# Reading an antibody interface, swap by swap

The starting design is an antibody Fv, a pair of heavy and light variable domains, modelled against an MmcQ/YjbR family DNA-binding protein from Actinomycetes. All structures and binding effects here are computed estimates, and none has been tested in the lab.

Target: MAVIEDVRPLGTELERSYQVYVRGQLKFRVKQIVYVAFSLDETVMGFAFPREERAALVASEPHKFQLPSASDMRFNWVHAELAALDPTEARELVVDAWRMVVPKKLTRAYDLTHPHGPG

Starting design: VH: QVQLQESGPGLVKPSETLSVTCTVSGGSVSDIYIEWGWIRQPPGKGLEWIGSIFLQEVTLYNPSLKSRVTISVDTSKNQFSLKLSSVTAADTAVYYCARRSQYTSGDFSKTLELGFDHWGQGTLVTVSS VL: DIQMTQSPSTLSASVGDSVTITCRASQSIVTGLAWYQQKPGKAPKLLIYKASILQSGVPSRFSGSGSGTEFTLTISSLQPDDFATYYCQQDFKAPFTFGQGTKLEIK

Backbone model:
């Protein structure tokens, strides 16, 4: 069972990533792109995910993953219940979301220093 | 006030295709937050999830039925349908359509509800020569 | 595929009793479990989702608990209306498999 504290450090540890709060909700950003966000009660994580793959993910694992709002359906974005994830899985989702918003050079550098994933 | 109603042939011969249709009223089969499912129950036996359709086109099927299953949507009639090919006596069952909803969490304030909370009345389909 | 095993297969009890039905998953499903009640000739009725959350309109004498691989449905102070067959279903990962059912009979 994951909690926000399992992934919070990644929001500043990942290269070019920083944290901000917008209307009380924690967000991880690279430049102006939000790639992870959390609900006010910190139980739901929104994260960057290919929209072409989103429907199959949600359909096959509906306890873990849910569609975003109708207005957000046009973005590469999906939601997860943190309590339905284990901490390793939650960290991998955050790192994968970050990979979508940074150059491949940075993701390759990350993989070389983390051969077993985000610890 | 969503209501689901199955309609089907009642009797199907072995090796033919079983076809059942679910008519939706009080809601839309095109709702992006709803999974539309088929569940069956052989007489005196338990429940088996056959498959579901999501977003009108994403289908999930129980591997136990292999490639014999097709689920489709007809938005003009507000219906979704099950086809099961090459039937045998083992496919004799009450066929239920059902739905389950996922609430959007766009503002992260909504509670996720899972579980099939609306069911049709079921329709018996008998496979017999 | 995730196998769901219910126990007991049949349970006899009297009005006013409390009973517990168990559902075991072959691998962790966290809290991705629903409970259904079914009476003869009727469609199943959702009682509980997410292992412990009572569906609207379901009497409070029904309760669910568990996480991981072990789950229970408890019915306290049995009423005549409660004699039925009960099914668990995992909704954690497709295929969404059901337990084999537990028939609750009047003693």
């Amino acid at each position: 069972m994951a909690v926000i504290e399992d992934v919070r450090p990644l929001g500043t540890e990942l290269e070019r990533s920083y944290q901000v709060y917008v209307r009380g909700q924690l967000k991880f950003r690279v430049k102006q792109i939000v790639y992870v966000a959390f609900s006010l009660d910190e139980t739901v994580m929104g994260f960057a995910f290919p929209r072409e793959e989103r429907a199959a993910l949600v359909a096959s694992e509906p306890h873990k993953f849910q569609l975003p709002s109708a207005s957000d359906m046009r973005f590469n974005w999906v939601h997860a219940e943190l309590a339905a994830l284990d901490p390793t899985e939650a960290r991998e989702l955050v790192v994968d979301a970050w990979r979508m918003v940074v150059p491949k050079k940075l993701t390759r550098a990350y993989d070389l220093t983390h051969p077993h994933g985000p610890g | 006030q969503v209501q689901l109603q199955e309609s089907g042939p009642g009797l199907v011969k072995p090796s033919e295709t079983l076809s059942v249709t679910c008519t939706v009223s009080g809601g839309s089969v095109s709702d992006i937050y709803i999974e539309w499912g088929w569940i069956r129950q052989p007489p005196g036996k338990g429940l088996e999830w056959i498959g579901s359709i999501f977003l009108q086109e994403v289908t999930l099927y129980n591997p136990s039925l292999k490639s014999r299953v097709t689920i489709s949507v007809d938005t003009s009639k507000n219906q979704f349908s099950l086809k099961l090919s090459s039937v045998t006596a083992a496919d004799t069952a009450v066929y239920y359509c059902a739905r389950r909803s996922q609430y959007t969490s766009g503002d992260f304030s909504k509670t996720l509800e899972l579980g099939f909370d609306h069911w049709g009345q079921g329709t018996l389909v008998t496979v017999s020569s | 595929d995730i196998q769901m095993t219910q126990s007991p297969s049949t349970l006899s009890a009297s009005v006013g009793d409390s009973v517990t039905i168990t559902c075991r998953a072959s691998q962790s499903i966290v809290t991705g479990l629903a409970w259904y009640q079914q009476k003869p000739g009727k469609a199943p009725k959702l009682l509980i989702y997410k292992a412990s959350i009572l569906q609207s309109g379901v009497p409070s004498r029904f309760s669910g608990s568990g996480s991981g691989t072990e789950f229970t449905l408890t019915i306290s102070s049995l009423q005549p209306d409660d004699f039925a067959t009960y099914y668990c279903q995992q909704d954690f990962k497709a295929p969404f498999t059901f337990g084999q059912g537990t028939k609750l009979e009047i003693k």

Residues are numbered sequentially along each chain, with antibody positions marked heavy or light. Heavy Phe54 and its neighbours cover the target helix from Ala55 to Ser60. Both chains meet the following loop at Pro62 and His63, and the third heavy loop, CDR-H3, reaches across to target Ser39. Each variant is built on the best design so far, the baseline, and compared with it.

## Along CDR-H3

Heavy Phe108 rests against target Phe38, Ser39, Val44, Gly46 and His79. Is heavy F108G worth pursuing?

Prediction: Yes, it binds better and becomes the baseline. Glycine only grazes target Ser39 and Asp41, while heavy Leu112 gains contact with target His63. Removing the ring may let the loop settle more comfortably.

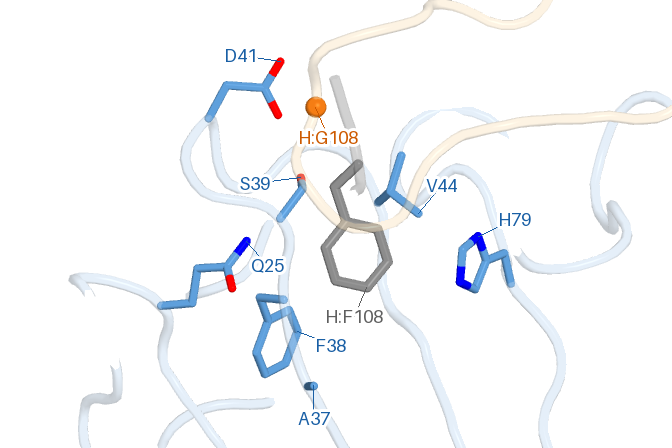
Heavy F108G near target Ser39, Asp41 and His79, with the old side chain gray, the new residue orange and target residues blue. Here and below, any dashes link polar atoms that lie close in one sampled model; the description keeps to bonds found in a majority of the models.

Heavy Gly106 hydrogen-bonds through its backbone to target Gln25, and heavy Leu114 touches target Pro62 and His63. Does heavy G106E+L114V compromise binding?

Prediction: Yes, severely, and the baseline stays. No reliable pose emerges. The loop may need glycine's flexibility or leucine's reach, but the two effects cannot be separated.

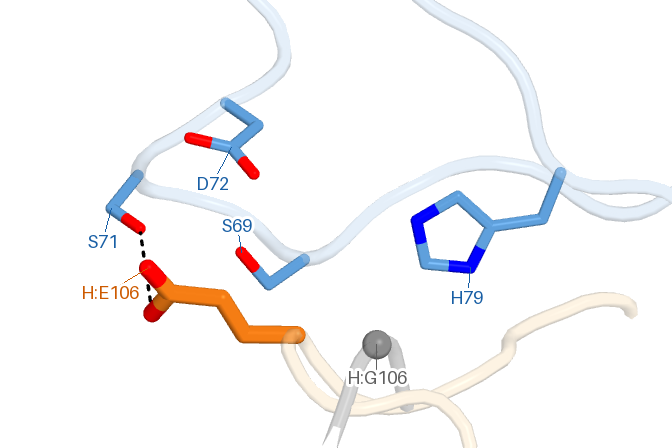
Heavy G106E with target Ser69, Ser71, Asp72 and His79.

Heavy Thr111 has no consistent contact with the target. Is binding lower or higher after heavy T111I?

Prediction: Lower, so threonine stays. Isoleucine finds no steady partner either, and heavy Leu112 loses its contacts with target His63 and Gln66, suggesting an indirect effect on loop shape.

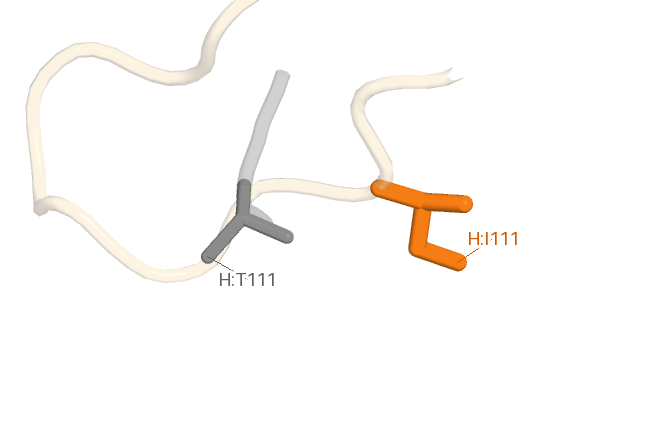
Heavy T111I, with the old binder overlaid on the new pose and no target residue near enough to draw.

## Around target His63 and Leu67

Light Thr31 hydrogen-bonds to target His63, while light Asp91 brushes target Pro62 and His63. How does binding shift, if at all, with light T31S+D91Y?

Prediction: It shifts upward, and both swaps join the baseline. The tyrosine lies against target His63, which also forms backbone hydrogen bonds with light Ser31 and Gly32. Heavy Val58 and Thr111 pick up target Ala56 and Gln66 respectively, while heavy Leu112 and Leu114 shed contacts. A better fit around the histidine is the likely gain, though neither swap can take sole credit.

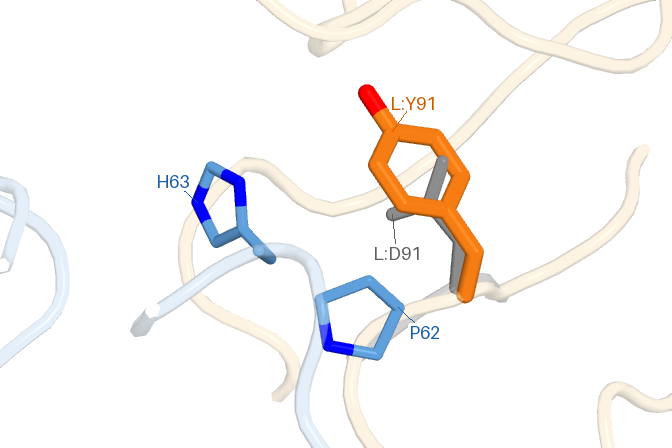
Light D91Y beside target Pro62 and His63.

Light Tyr91 now leans on target His63. Is light Y91L worse at binding than the baseline?

Prediction: No, it is about equivalent, and tyrosine is retained. Leucine only skims target Pro62 and His63, so close aromatic packing here seems dispensable.

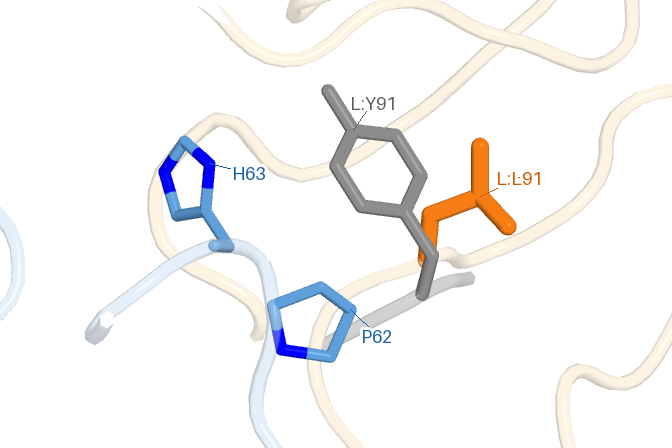
Light Y91L beside target Pro62 and His63.

Heavy Gln102 hydrogen-bonds to the backbone of target Leu67, and light Ser31 has its backbone bond with target His63. Is heavy Q102I + light S31T favourable or unfavourable for binding?

Prediction: Strongly unfavourable, and neither swap is kept. The complex has no dependable pose. Light Thr31 was tolerated earlier, so suspicion falls on the isoleucine, although this pair does not isolate it.

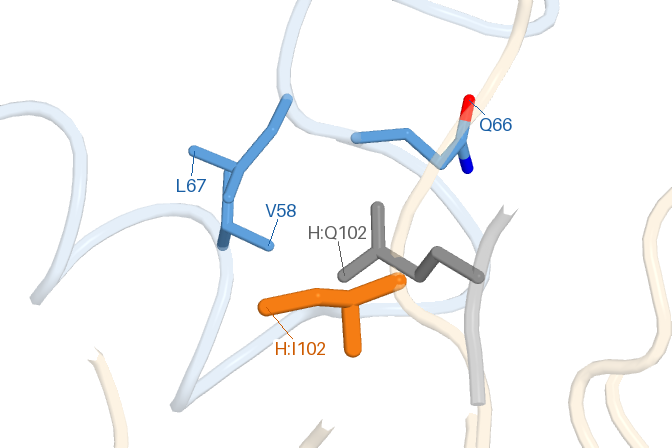
Heavy Q102I with target Val58, Gln66 and Leu67.

## Beside target Ser39

Heavy Ser109 sits against target Ser39. Is heavy S109K worth pursuing?

Prediction: Not for binding, which is essentially unchanged, so serine stays. Lysine keeps the contact but brings its positive charge near target Lys27. Any repulsion appears small or offset.

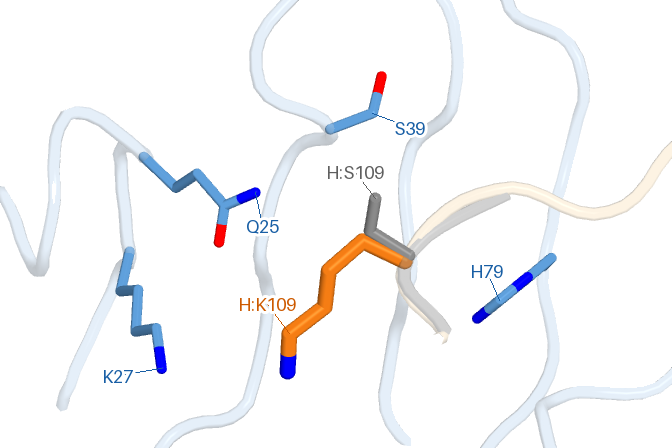
Heavy S109K with target Gln25, Lys27, Ser39 and His79.

## The third light loop

Light Tyr91 touches target His63, and light Phe92 spans target His63 and Lys64. Does light Y91D+F92Y compromise binding?

Prediction: Yes, badly, and the pair is dropped. Light Tyr92 keeps the packing and adds a hydrogen bond to target Lys64, but light Asp91 makes only glancing contact and light Ser31 loses its bond to target His63. Since leucine is tolerated at light 91, aspartate's charge is a plausible culprit, though F92Y may contribute.

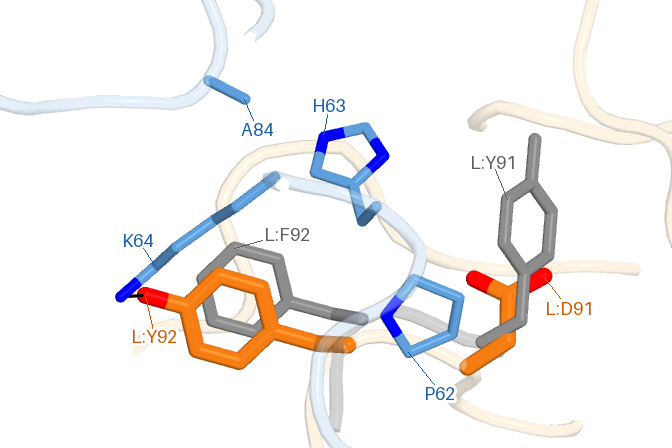
Light Y91D+F92Y with target Pro62, His63, Lys64 and Ala84.

Light Phe96 presses against target Pro62. Is binding lower or higher after light F96Y?

Prediction: Much lower, so phenylalanine stays. Tyrosine keeps the proline contact and even adds a hydrogen bond to the backbone of target Ala59. The contacts do not explain the loss, though burying a hydroxyl can cost more than its bond repays.

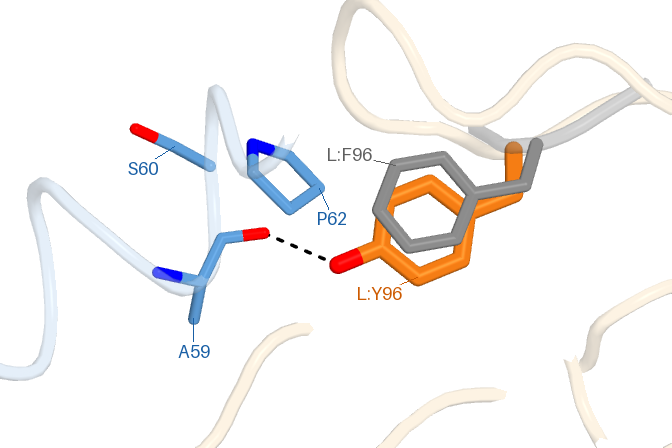
Light F96Y with target Ala59, Ser60 and Pro62.

With light Phe96 still on target Pro62, how does binding shift, if at all, after light F96D?

Prediction: Sharply downward, leaving the baseline as it is. No trustworthy pose is found. Both replacements add polarity, which suggests that the proline prefers a nonpolar partner here.

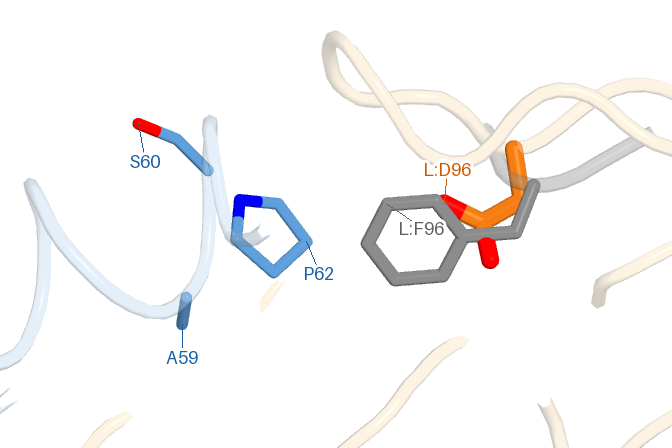
Light F96D with target Ala59, Ser60 and Pro62.

Light Phe92 lies across target His63 and Lys64. Is light F92H worse at binding than the baseline?

Prediction: Yes, it is worse and is set aside. Histidine touches the same residues, so the contacts give no clear cause. Its smaller, more polar ring may cover them less effectively.

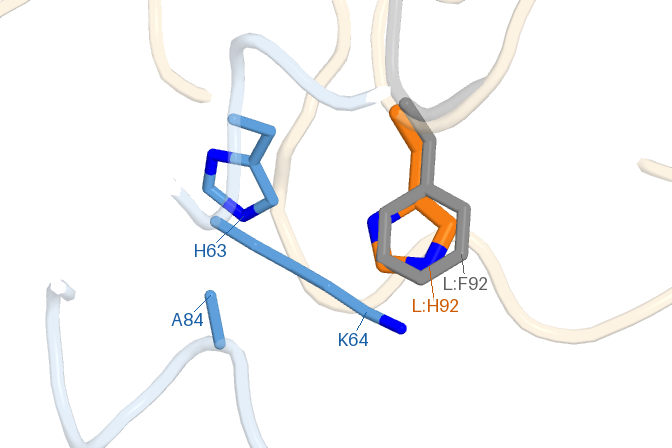
Light F92H with target His63, Lys64 and Ala84.

## The heavy chain at the target helix and Leu67

The side chain of heavy Gln102 bonds to the backbone of target Leu67. Is heavy Q102G favourable or unfavourable for binding?

Prediction: Unfavourable, so glutamine remains. Glycine makes no lasting contact, and the missing hydrogen bond is the likely cost.

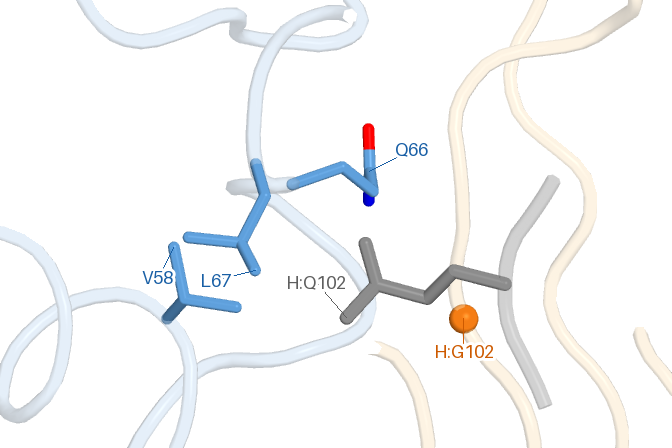
Heavy Q102G with target Val58, Gln66 and Leu67.

Heavy Leu55 rests on target Ala55. Is heavy L55S worth pursuing?

Prediction: Yes, it binds better and becomes the baseline. Serine only brushes target Ala55 and Leu67, but heavy Glu57 now meets target Ala55 and heavy Val58 reaches target Ala59. Heavy Leu60 lets go of target Ser60. The smaller residue may let its neighbours sit better along the helix.

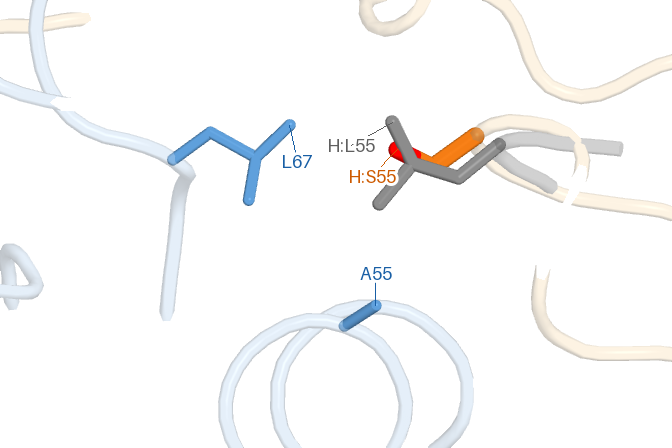
Heavy L55S with target Ala55 and Leu67.

In this baseline, heavy Gln102 touches target Gln66 as well as bonding to target Leu67. Does heavy Q102L compromise binding?

Prediction: Yes, greatly, and it is not kept. Leucine contacts target Val58 and Pro62 and forms a backbone-to-backbone bond with target Leu67. However, heavy Thr104 leaves target Ser69, heavy Ser109 leaves target Ser39, and heavy Lys110 loses its salt bridge to target Asp41. Glutamine's amide may help position the whole loop.

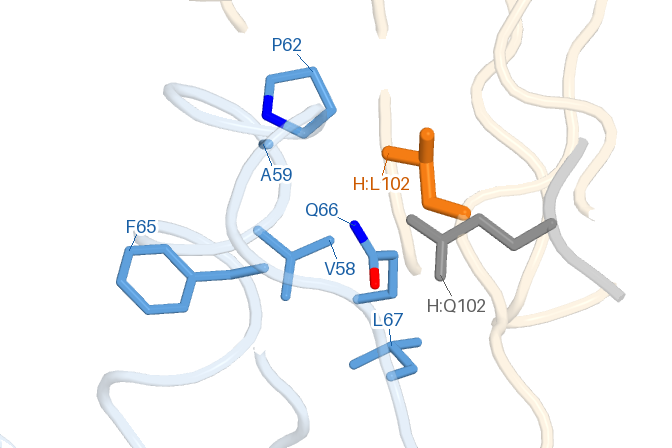
Heavy Q102L with target Val58, Pro62, Gln66 and Leu67.

Heavy Gln102 thus keeps its hold on target Gln66 and Leu67. Is binding lower or higher after heavy Q102F?

Prediction: Far lower, and the baseline stands. The ring meets target Val58, but the hydrogen bond is gone. Light Lys50 gains contact with target His63, while heavy Phe54, Glu57 and Thr104 lose target Leu67, Ala55 and Ser69 respectively. Nonpolar bulk here seems more disruptive than having no side chain.

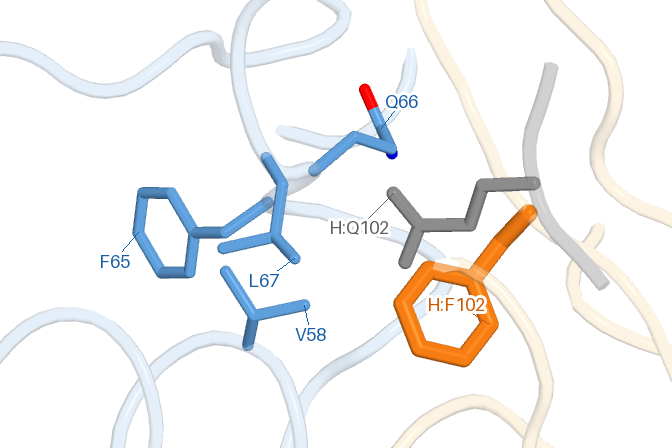
Heavy Q102F with target Val58, Phe65, Gln66 and Leu67.

## The whole interface

The best design carries heavy L55S+F108G and light T31S+D91Y. It is predicted to bind far better than the start, with a confidently modelled interface.

Final design: VH: QVQLQESGPGLVKPSETLSVTCTVSGGSVSDIYIEWGWIRQPPGKGLEWIGSIFSQEVTLYNPSLKSRVTISVDTSKNQFSLKLSSVTAADTAVYYCARRSQYTSGDGSKTLELGFDHWGQGTLVTVSS VL: DIQMTQSPSTLSASVGDSVTITCRASQSIVSGLAWYQQKPGKAPKLLIYKASILQSGVPSRFSGSGSGTEFTLTISSLQPDDFATYYCQQYFKAPFTFGQGTKLEIK

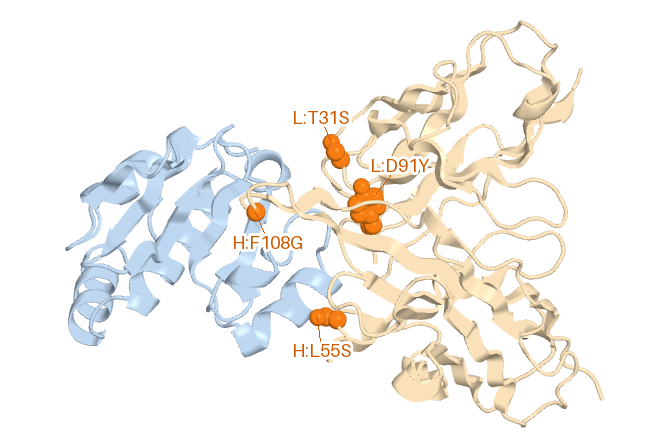
The final complex, with the target pale blue, the binder pale orange and side chains that differ from the start shown as orange spheres.

The predictions favour a binder that surrounds target Pro62, His63 and Lys64. That means phenylalanine at light 92 and 96, tyrosine or leucine at light 91, and backbone hydrogen bonds at light 31 and 32. Heavy 102 does best as glutamine, whose amide reaches the backbone of target Leu67.

Heavy Phe54, Val58 and Leu60 give the target helix nonpolar cover, heavy Tyr33 bonds to the target backbone at Pro68 and Ala70, and heavy Lys110 and light Lys50 pair with target Asp41 and Glu81. No variant probes these positions.

The predictions also favour small residues, serine at heavy 55 and glycine at heavy 108, even at the price of direct contacts. They argue against added polarity at light 96, histidine at light 92, glycine or nonpolar bulk at heavy 102, isoleucine at heavy 111 and, less certainly, aspartate at light 91.